Q: What stands out about the site where this nanobody is modelled to bind, and what are the starting sequences?

A: An exposed tryptophan on a helix, with leucines nearby and acidic residues around it. The site therefore offers both a greasy surface and negative charge. The target is a putative bacterial toxin component of the PIN family. No experimental measurements are used: structures and binding effects alike are computational predictions. Residues are numbered sequentially along each chain.

Target: MRTLVLDTNVLVSGILSEHGPPGWIVDLVMARELATAYDSRIIAEYRDVLARTELKLSPERVNRVLFAIQDAGVLVTPLPWPVALPDADDEPFLASAKAAGAPLVTGNLRHYPTASRCGVTVLSPRQFLETLRDRPGGQRGPGAGDMR
Starting nanobody: QVQLVESGGGLVQPGGSLRLSCAASGSILRTLRMGWYRQAPGKQRELVAHITSDGNTDYADSVKGRFTISRDNAKNTVYLQMNSLKPEDTAVYYCNERSYLPSLDGSGILNFYDSWGQGTQVTVSS

Folding the sequences together gives this model.
């Protein structure tokens, strides 16, 4: 089972806009087909962000999402990150990815400059889904309007 | 290879009820979730409801309290019970399944599938 660190923006995007790569990743997490790595700061951020009233998510739905993340997930205790990031609040995601030996999946690669990654693989949601595939010939994922 | 067959659409008066069914046949895939979408003339397709393989449900705000999604795992069939129907519910309703084919050793995924039925018309008119 593959492990990832899930940036909050991917989690929120996948819940709110179920089409596209973030939605597929969240579906796989909810089905326990992906393991998330996290520390206490990450879970606290997930809870805080998902509870925001503008998202209009019921407390029951928020709890189900957080339970799925933790049920199949890996709690890590990362070391302090040695390099400053543009936003210090992004440090837990890189640090947890390093501690777990897992990629960080984010909707905004610019938050994680290459020089600050210290060997952590940082991927977009689409890039991460591609790593799950066994690379059969041709790459046509589910297309919009693929109706039968 | 999943083929989805919808049934149960039709014409009904406001306040009436319909029950949609969607049967998946020949499925060898791991199901992530199934759901119902609808598309009214001139509008974009929108989510109505979905249910995960472990039974968790979510609904569009416009149908909460009126519609219920359920699944019969033995028949590989999803249902949408639609009560208190309104003219605004008039649309073509599509069944959707999200699934994947695992690799032979279970370490990866050979392909992702986003399967759609042909649609069934629901018309709510006096």

The tryptophan is target Trp24. In the starting model, the binder's Leu32, Arg98 and Phe112 pack against it. Arg33 forms salt bridges with target Glu18 and Asp27, while Tyr100 hydrogen-bonds to target Glu33. This design is the first reference.

Q: The first trial is S53P, in CDR2. What does it do at a position with no steady target contact?

A: It brings a plain predicted gain and becomes the reference. Pro53 still has no steady contact of its own. Elsewhere, Leu110 now packs on target Leu28 and pairs backbone to backbone with Leu132, while Asp54 loses its salt bridge with Arg32. Proline's rigidity may help the loop hold a useful shape, but the contacts don't prove it.

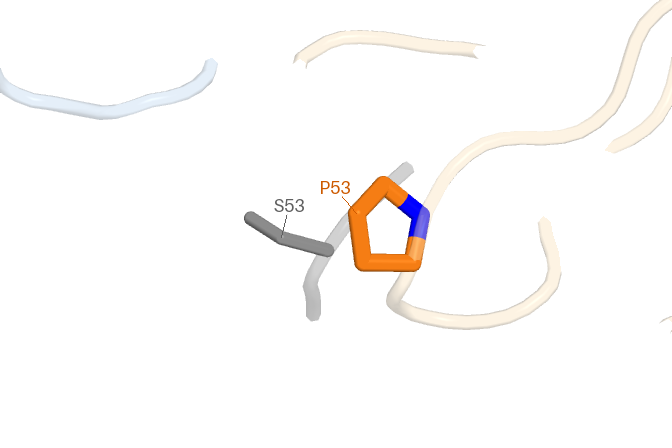
Close-up of S53P, with the old side chain in gray and the new one in orange; no target residue is close enough to be drawn. Dashes in these pictures mark polar contacts in a single prediction; some don't hold up in repeat predictions, and the text doesn't count them.

Q: Next is R33L, in CDR1. Arg33 packs on target Glu18 and has a salt bridge with Asp27. Can leucine stand in?

A: The substitution is computed to be strongly unfavorable, so the reference stays. The model finds no dependable placement for the variant. Leucine carries no charge, so it cannot form the salt bridge; that loss beside two acidic residues is the likely reason.

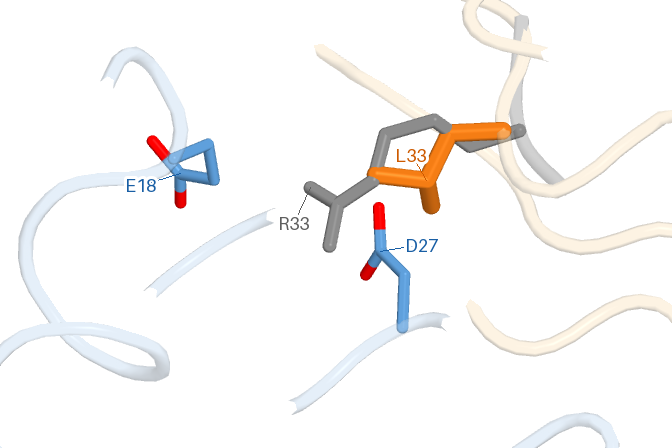
Close-up of R33L, laid onto the earlier design's pose, with target Glu18 and Asp27.

Q: The third trial combines N56Y in CDR2 with S99I, F112W and D114L in CDR3. What happens?

A: Predicted affinity falls sharply, and the reference is unchanged. Before the change, Asn56 hydrogen-bonds to target Arg64, Phe112 packs on a broad patch including Trp24, Leu28 and Leu129, and Asp114 packs on Trp24. Ser99 is only marginally in contact. The variant has no reliable pose. The larger Trp112 may fit that patch poorly, but four substitutions together cannot be separated.

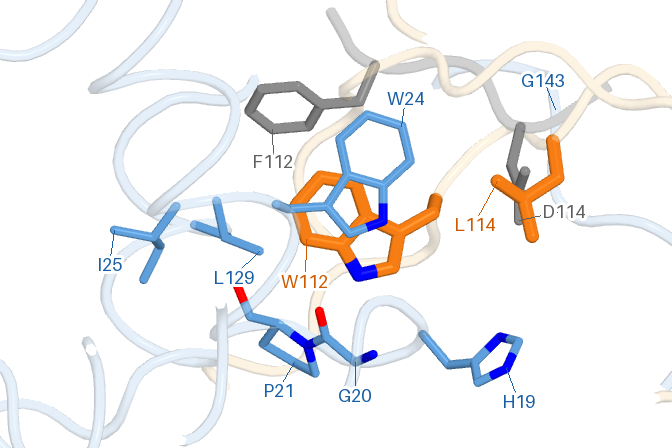
Close-up of F112W and D114L, laid onto the earlier design's pose, with target residues including His19, Trp24 and Leu129.

Q: Now S99H, P102K, G106S and S107D, all in CDR3. Does a lysine near target Glu33 pay off?

A: Not in this set: predicted binding is far weaker, and the reference holds. Lys102 does gain packing and a salt bridge with Glu33, where Pro102 has only slight contact. His99 stays at the edge of Trp24, Ser106 touches nothing steadily, and Asp107 lies near target Met1 and Arg135. These contacts do not explain the loss.

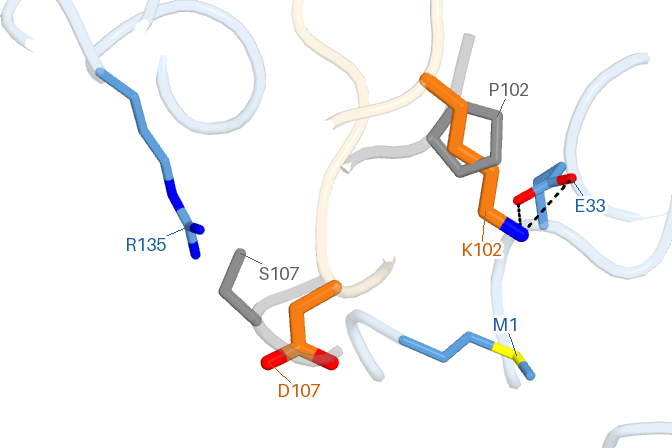
Close-up of P102K and S107D, with target Met1, Glu33 and Arg135.

Q: The fifth trial is L32A in CDR1 with S107T and L110A in CDR3. What is the effect?

A: It is predicted to be highly deleterious, leaving the reference in place. Leu32 packs on target Trp24, Asp27 and Leu28; Leu110 packs on Leu28 and pairs with the backbone of Leu132. Ser107 has little contact to lose. No trustworthy pose emerges. Alanine's small side chain probably gives up greasy contact at both leucine positions, though the trial cannot apportion the damage.

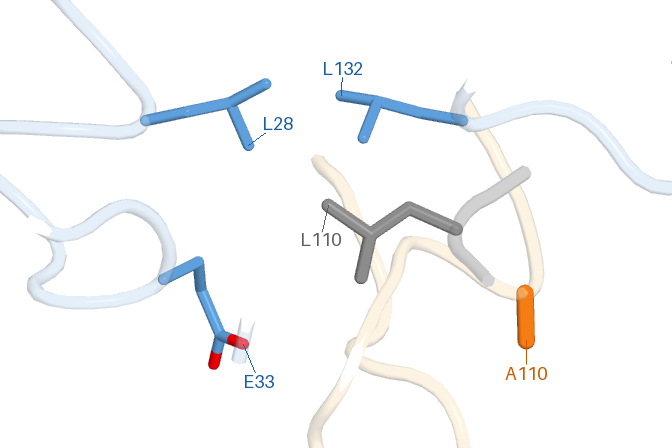
Close-up of L110A, laid onto the earlier design's pose, with target Leu28, Glu33 and Leu132.

Q: Y100H changes one CDR3 residue that packs on and hydrogen-bonds to target Glu33. Is another polar ring enough?

A: No, the model computes a large loss, and the reference remains. The variant's placement is uncertain. Histidine is smaller and lacks tyrosine's hydroxyl, so it may not recover the same combination of packing and hydrogen bonding.

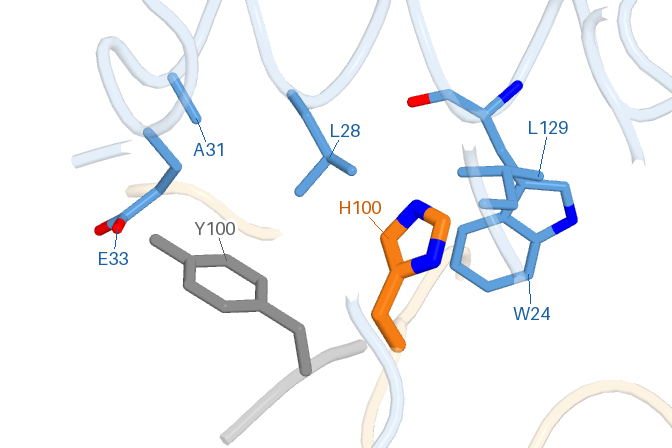
Close-up of Y100H, laid onto the earlier design's pose, with target residues including Trp24, Leu28 and Glu33.

Q: What about L32Y and R33E in CDR1, together with I109P and F112Y in CDR3?

A: A severe predicted loss follows, and the reference carries on. Leu32 and Phe112 both pack around Trp24, Ile109 packs on target Asp134, and Arg33 pairs with Asp27. The new complex cannot be placed with confidence. Glu33 on the binder puts negative charge where the target is already acidic, a plausible source of repulsion, but the other three substitutions may contribute.

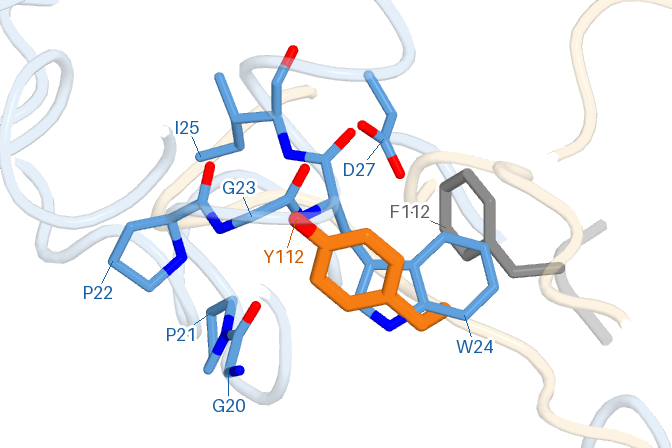
Close-up of F112Y, laid onto the earlier design's pose, with target residues including Trp24, Ile25 and Asp27.

Q: The eighth trial joins L32I in CDR1 with I109Y and L110I in CDR3. How does this set fare?

A: Predicted binding is plainly stronger, so this triple variant is the new reference. Tyr109 packs on target Leu132, Arg133 and Asp134, where Ile109 reaches only Asp134. Ile32 keeps Trp24 and Asp27 but loses Leu28. Ile110 moves its packing from Leu28 to Glu33 and keeps the backbone pairing with Leu132. Tyrosine's larger aromatic side chain may account for the broader contact at 109, but the gain belongs to the set.

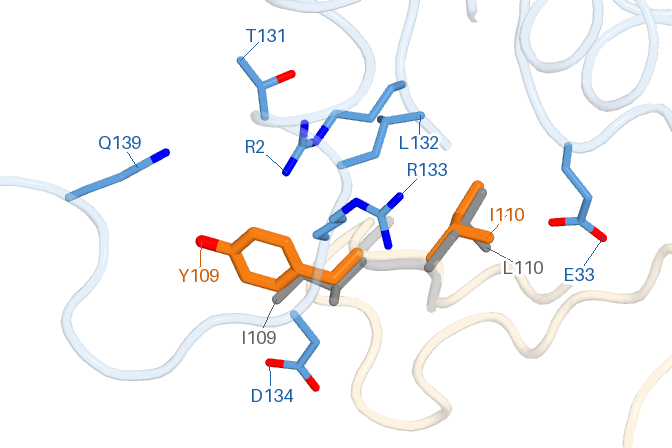
Close-up of L110I and I109Y, with target residues including Glu33, Leu132, Arg133 and Asp134.

Q: Does the new reference accept S107D, N111D and F112K in CDR3?

A: The combination is computed to be very unfavorable, and it is not carried forward. Asn111 hydrogen-bonds to the backbone of target Asp134, Phe112 packs on Trp24, Leu129 and Arg133, and Ser107 grazes Arg2. The variant yields no clear pose. Lysine swaps an aromatic ring for a charged chain at a largely greasy patch, a likely but unisolated problem.

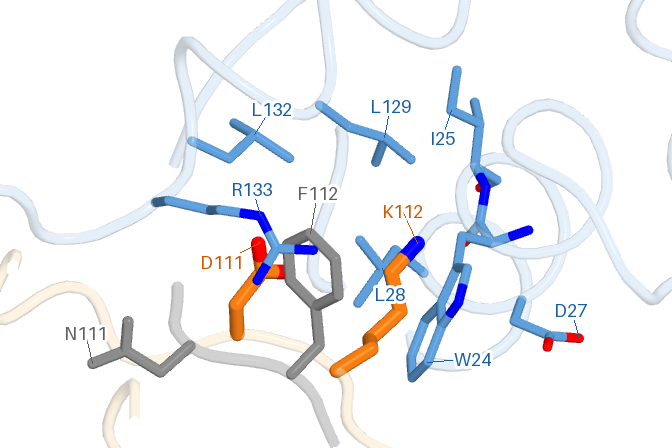
Close-up of F112K and N111D, laid onto the earlier design's pose, with target residues including Trp24, Leu129 and Arg133.

Q: The tenth trial is G108I, Y109Q, I110A and F112L, again in CDR3. What changes?

A: Predicted affinity drops heavily, so the reference stays put. The pose shifts. Ile108 gains packing on target Glu33, but Gln109 has only faint contact with Leu132 and Arg133, and Leu112 keeps Trp24 alone. Ala110 retains the backbone pairing but not the packing on Glu33. Losing two aromatic side chains probably shrinks the contact surface, although all four substitutions act together.

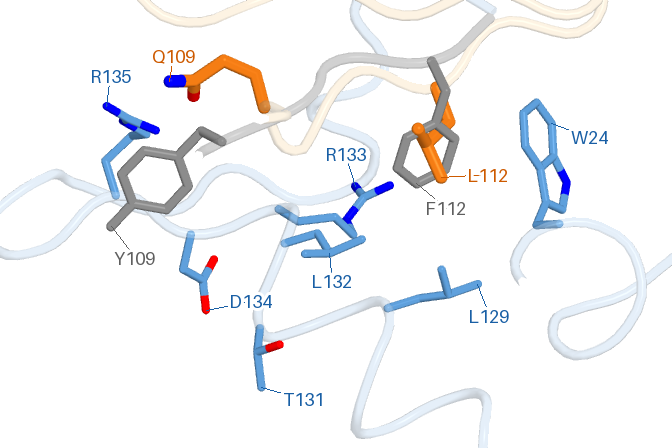
Close-up of Y109Q and F112L, with target residues including Trp24, Leu129, Leu132 and Arg133.

Q: And Y100M, Y109E, I110P and F112L, also in CDR3?

A: This set is predicted to be strongly deleterious; the reference does not move. Tyr100 packs on target Leu28, Ala31 and Glu33 and hydrogen-bonds to Glu33, while Ile110 pairs with the backbone of Leu132. No dependable interface replaces them. Proline cannot donate a backbone hydrogen bond, and Glu109 would sit near acidic Asp134, so either could hurt; the trial does not say which does.

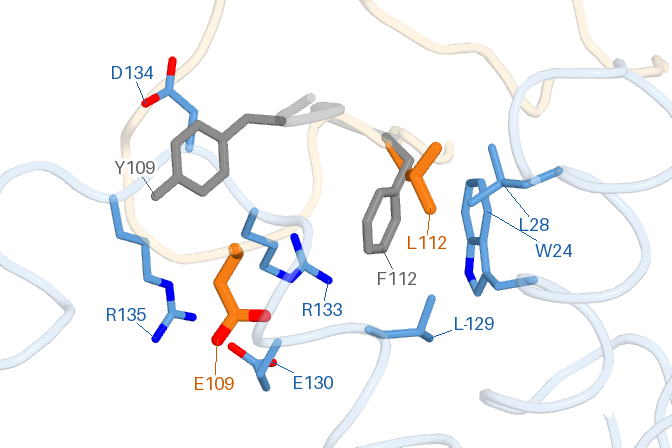
Close-up of Y109E and F112L, laid onto the earlier design's pose, with target residues including Trp24, Leu129, Arg133 and Asp134.

Q: The twelfth trial is R98A, S99D, P102N and Y109R in CDR3. Can the interface absorb it?

A: The prediction is a large loss, with the reference retained. Arg98 packs on Trp24, has a salt bridge with Asp27 and hydrogen-bonds to the backbone of Glu18. Pro102 packs on Glu33, and Ser99 lies at the edge of Trp24. The variant cannot be placed securely. Ala98 is too small to replace Arg98's reach, a possible contributor among four.

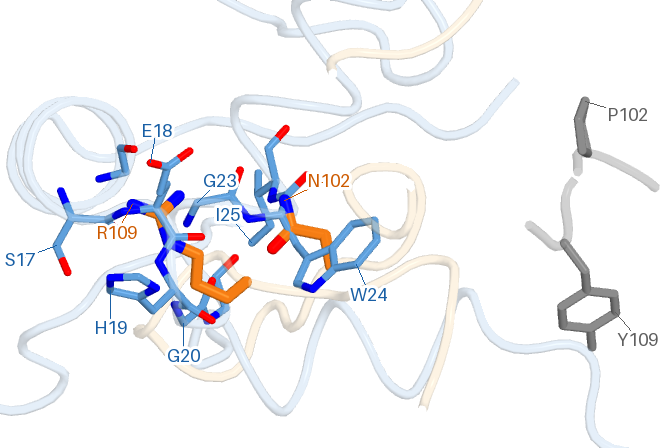
Close-up of Y109R and P102N, laid onto the earlier design's pose, with target residues including Glu18, His19 and Trp24.

Q: Suppose Arg98 becomes methionine instead: R98M, with I110K and F112W, all in CDR3?

A: Predicted binding is much weaker, and the reference survives. The set removes Arg98's charge, puts lysine where Ile110 packs on Glu33, and enlarges Phe112 beside Trp24. The model gives no firm pose. Trp112 may be too bulky for its patch, but nothing here isolates it or condemns Met98.

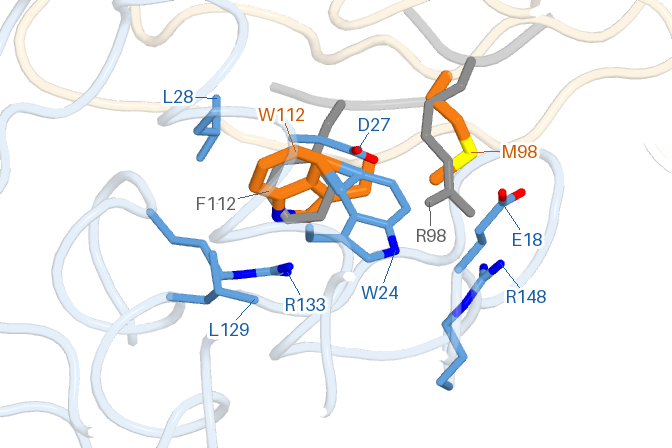
Close-up of F112W and R98M, with target residues including Trp24, Asp27, Leu129 and Arg133.

Q: What of R33I in CDR1, N56I in CDR2, and S107G and N111E in CDR3?

A: The outcome is a steep predicted loss, so the reference persists. Arg33 has salt bridges with target Glu18 and Asp27, Asn56 packs on Arg64, and Asn111 bonds to the backbone of Asp134. Confidence in the variant's placement is lacking. Ile33 cannot supply the positive charge, which probably matters, but its share is unknown.

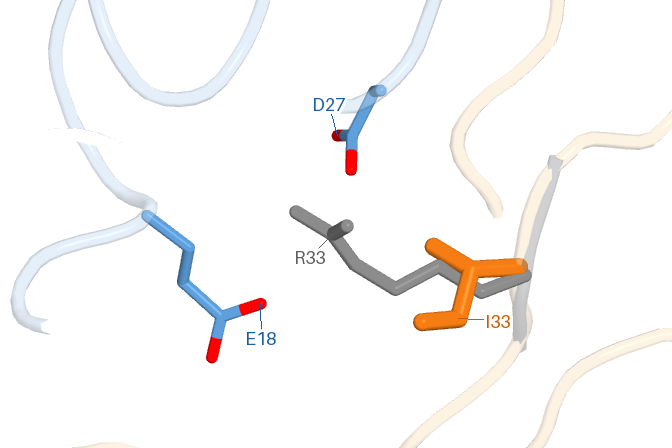
Close-up of R33I, laid onto the earlier design's pose, with target Glu18 and Asp27.

Q: I110W is a single CDR3 substitution. What does a much larger side chain do there?

A: It is computed to be sharply unfavorable, and the reference keeps Ile110. Trp110 packs on more of the target: Leu28, Glu33, Leu34 and Leu132. Yet the pose shifts, and Tyr100 loses its packing on Leu28 and Ala31. The bulk may displace better-placed neighbors, so more local contact is not automatically an improvement.

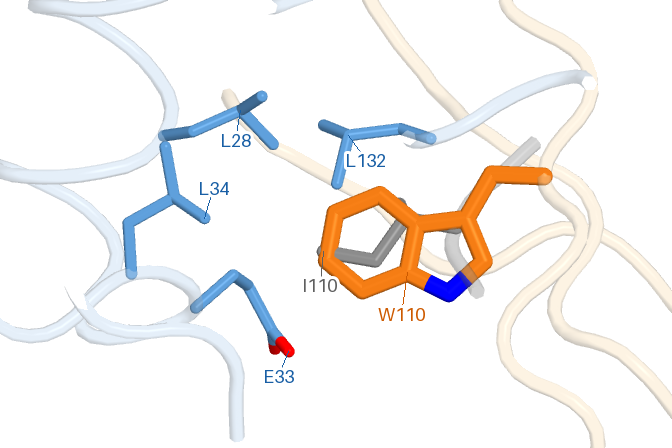
Close-up of I110W, with target Leu28, Glu33, Leu34 and Leu132.

Q: The sixteenth trial brings I32L in CDR1 with R98M, S107F and I110L in CDR3. What is the result?

A: It gives a plain predicted gain and becomes the reference. Leu32 regains packing on target Leu28, and Leu110 packs there too while keeping its backbone pairing with Leu132. Met98 gives up Arg98's polar contacts but packs on His19 and Trp24. Phe107 still only grazes Arg2. The pose shifts, and Arg33 gains hydrogen bonds around Gly14 and Asp27 while losing contact with Glu18. Greasy side chains suit the patch around Trp24 and Leu28, a reasonable inference, but no single substitution earns the credit.

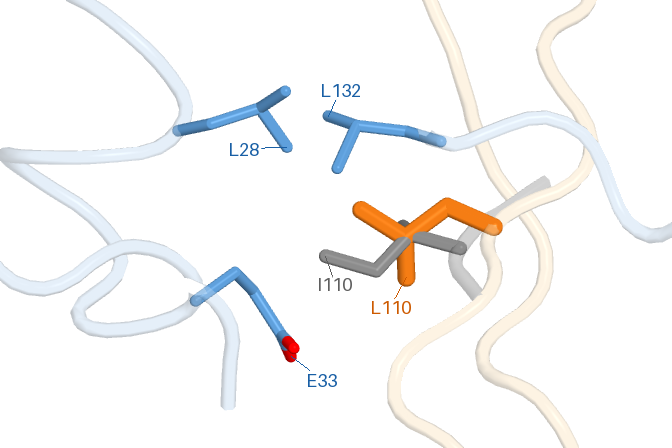
Close-up of I110L, with target Leu28, Glu33 and Leu132.

Q: Which design is the overall best, and how does it differ from the start?

A: The last reference is the best, with a large predicted improvement over the start and a moderately confident interface. Its net changes are S53P, R98M, S107F and I109Y; positions 32 and 110 are leucine again.

Final nanobody: QVQLVESGGGLVQPGGSLRLSCAASGSILRTLRMGWYRQAPGKQRELVAHITPDGNTDYADSVKGRFTISRDNAKNTVYLQMNSLKPEDTAVYYCNEMSYLPSLDGFGYLNFYDSWGQGTQVTVSS

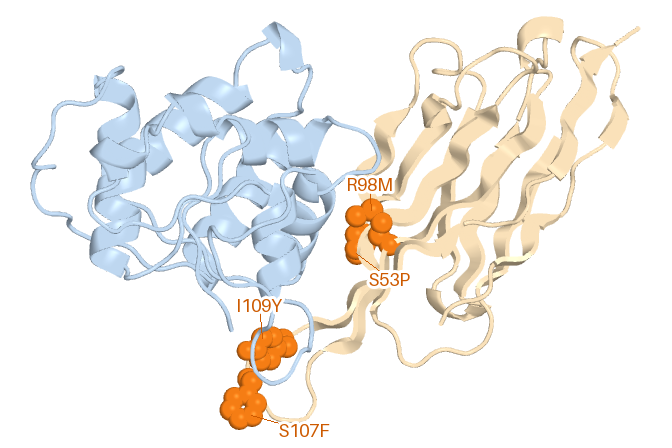
The whole final complex, with the target in pale blue, the binder in pale orange and the side chains that differ from the start as orange spheres.

Q: What, then, does this target want from a binder?

A: The predictions favor a greasy, partly aromatic core around target Trp24 and Leu28, framed by selected polar contacts. Arg33 should keep its positive charge near Asp27: leucine fails alone, and glutamate and isoleucine fail in sets. Tyr100 should stay, since histidine fails alone. Phe112 looks worth keeping, as Trp, Tyr, Lys and Leu all appear only in losing sets. Position 32 favors leucine or isoleucine, and so does 110, where tryptophan alone is harmful. Tyr109 suits the Leu132 to Asp134 edge, though its benefit is not isolated. Position 98 can be methionine in the right setting, despite a losing set that also contains it. Pro53 helps on its own without touching the target. Asn111 is best left alone, because acidic replacements near Asp134 occur only in failures. Above all, avoid adding negative charge beside the acidic residues, or bulk that shifts the pose, even when it adds contacts.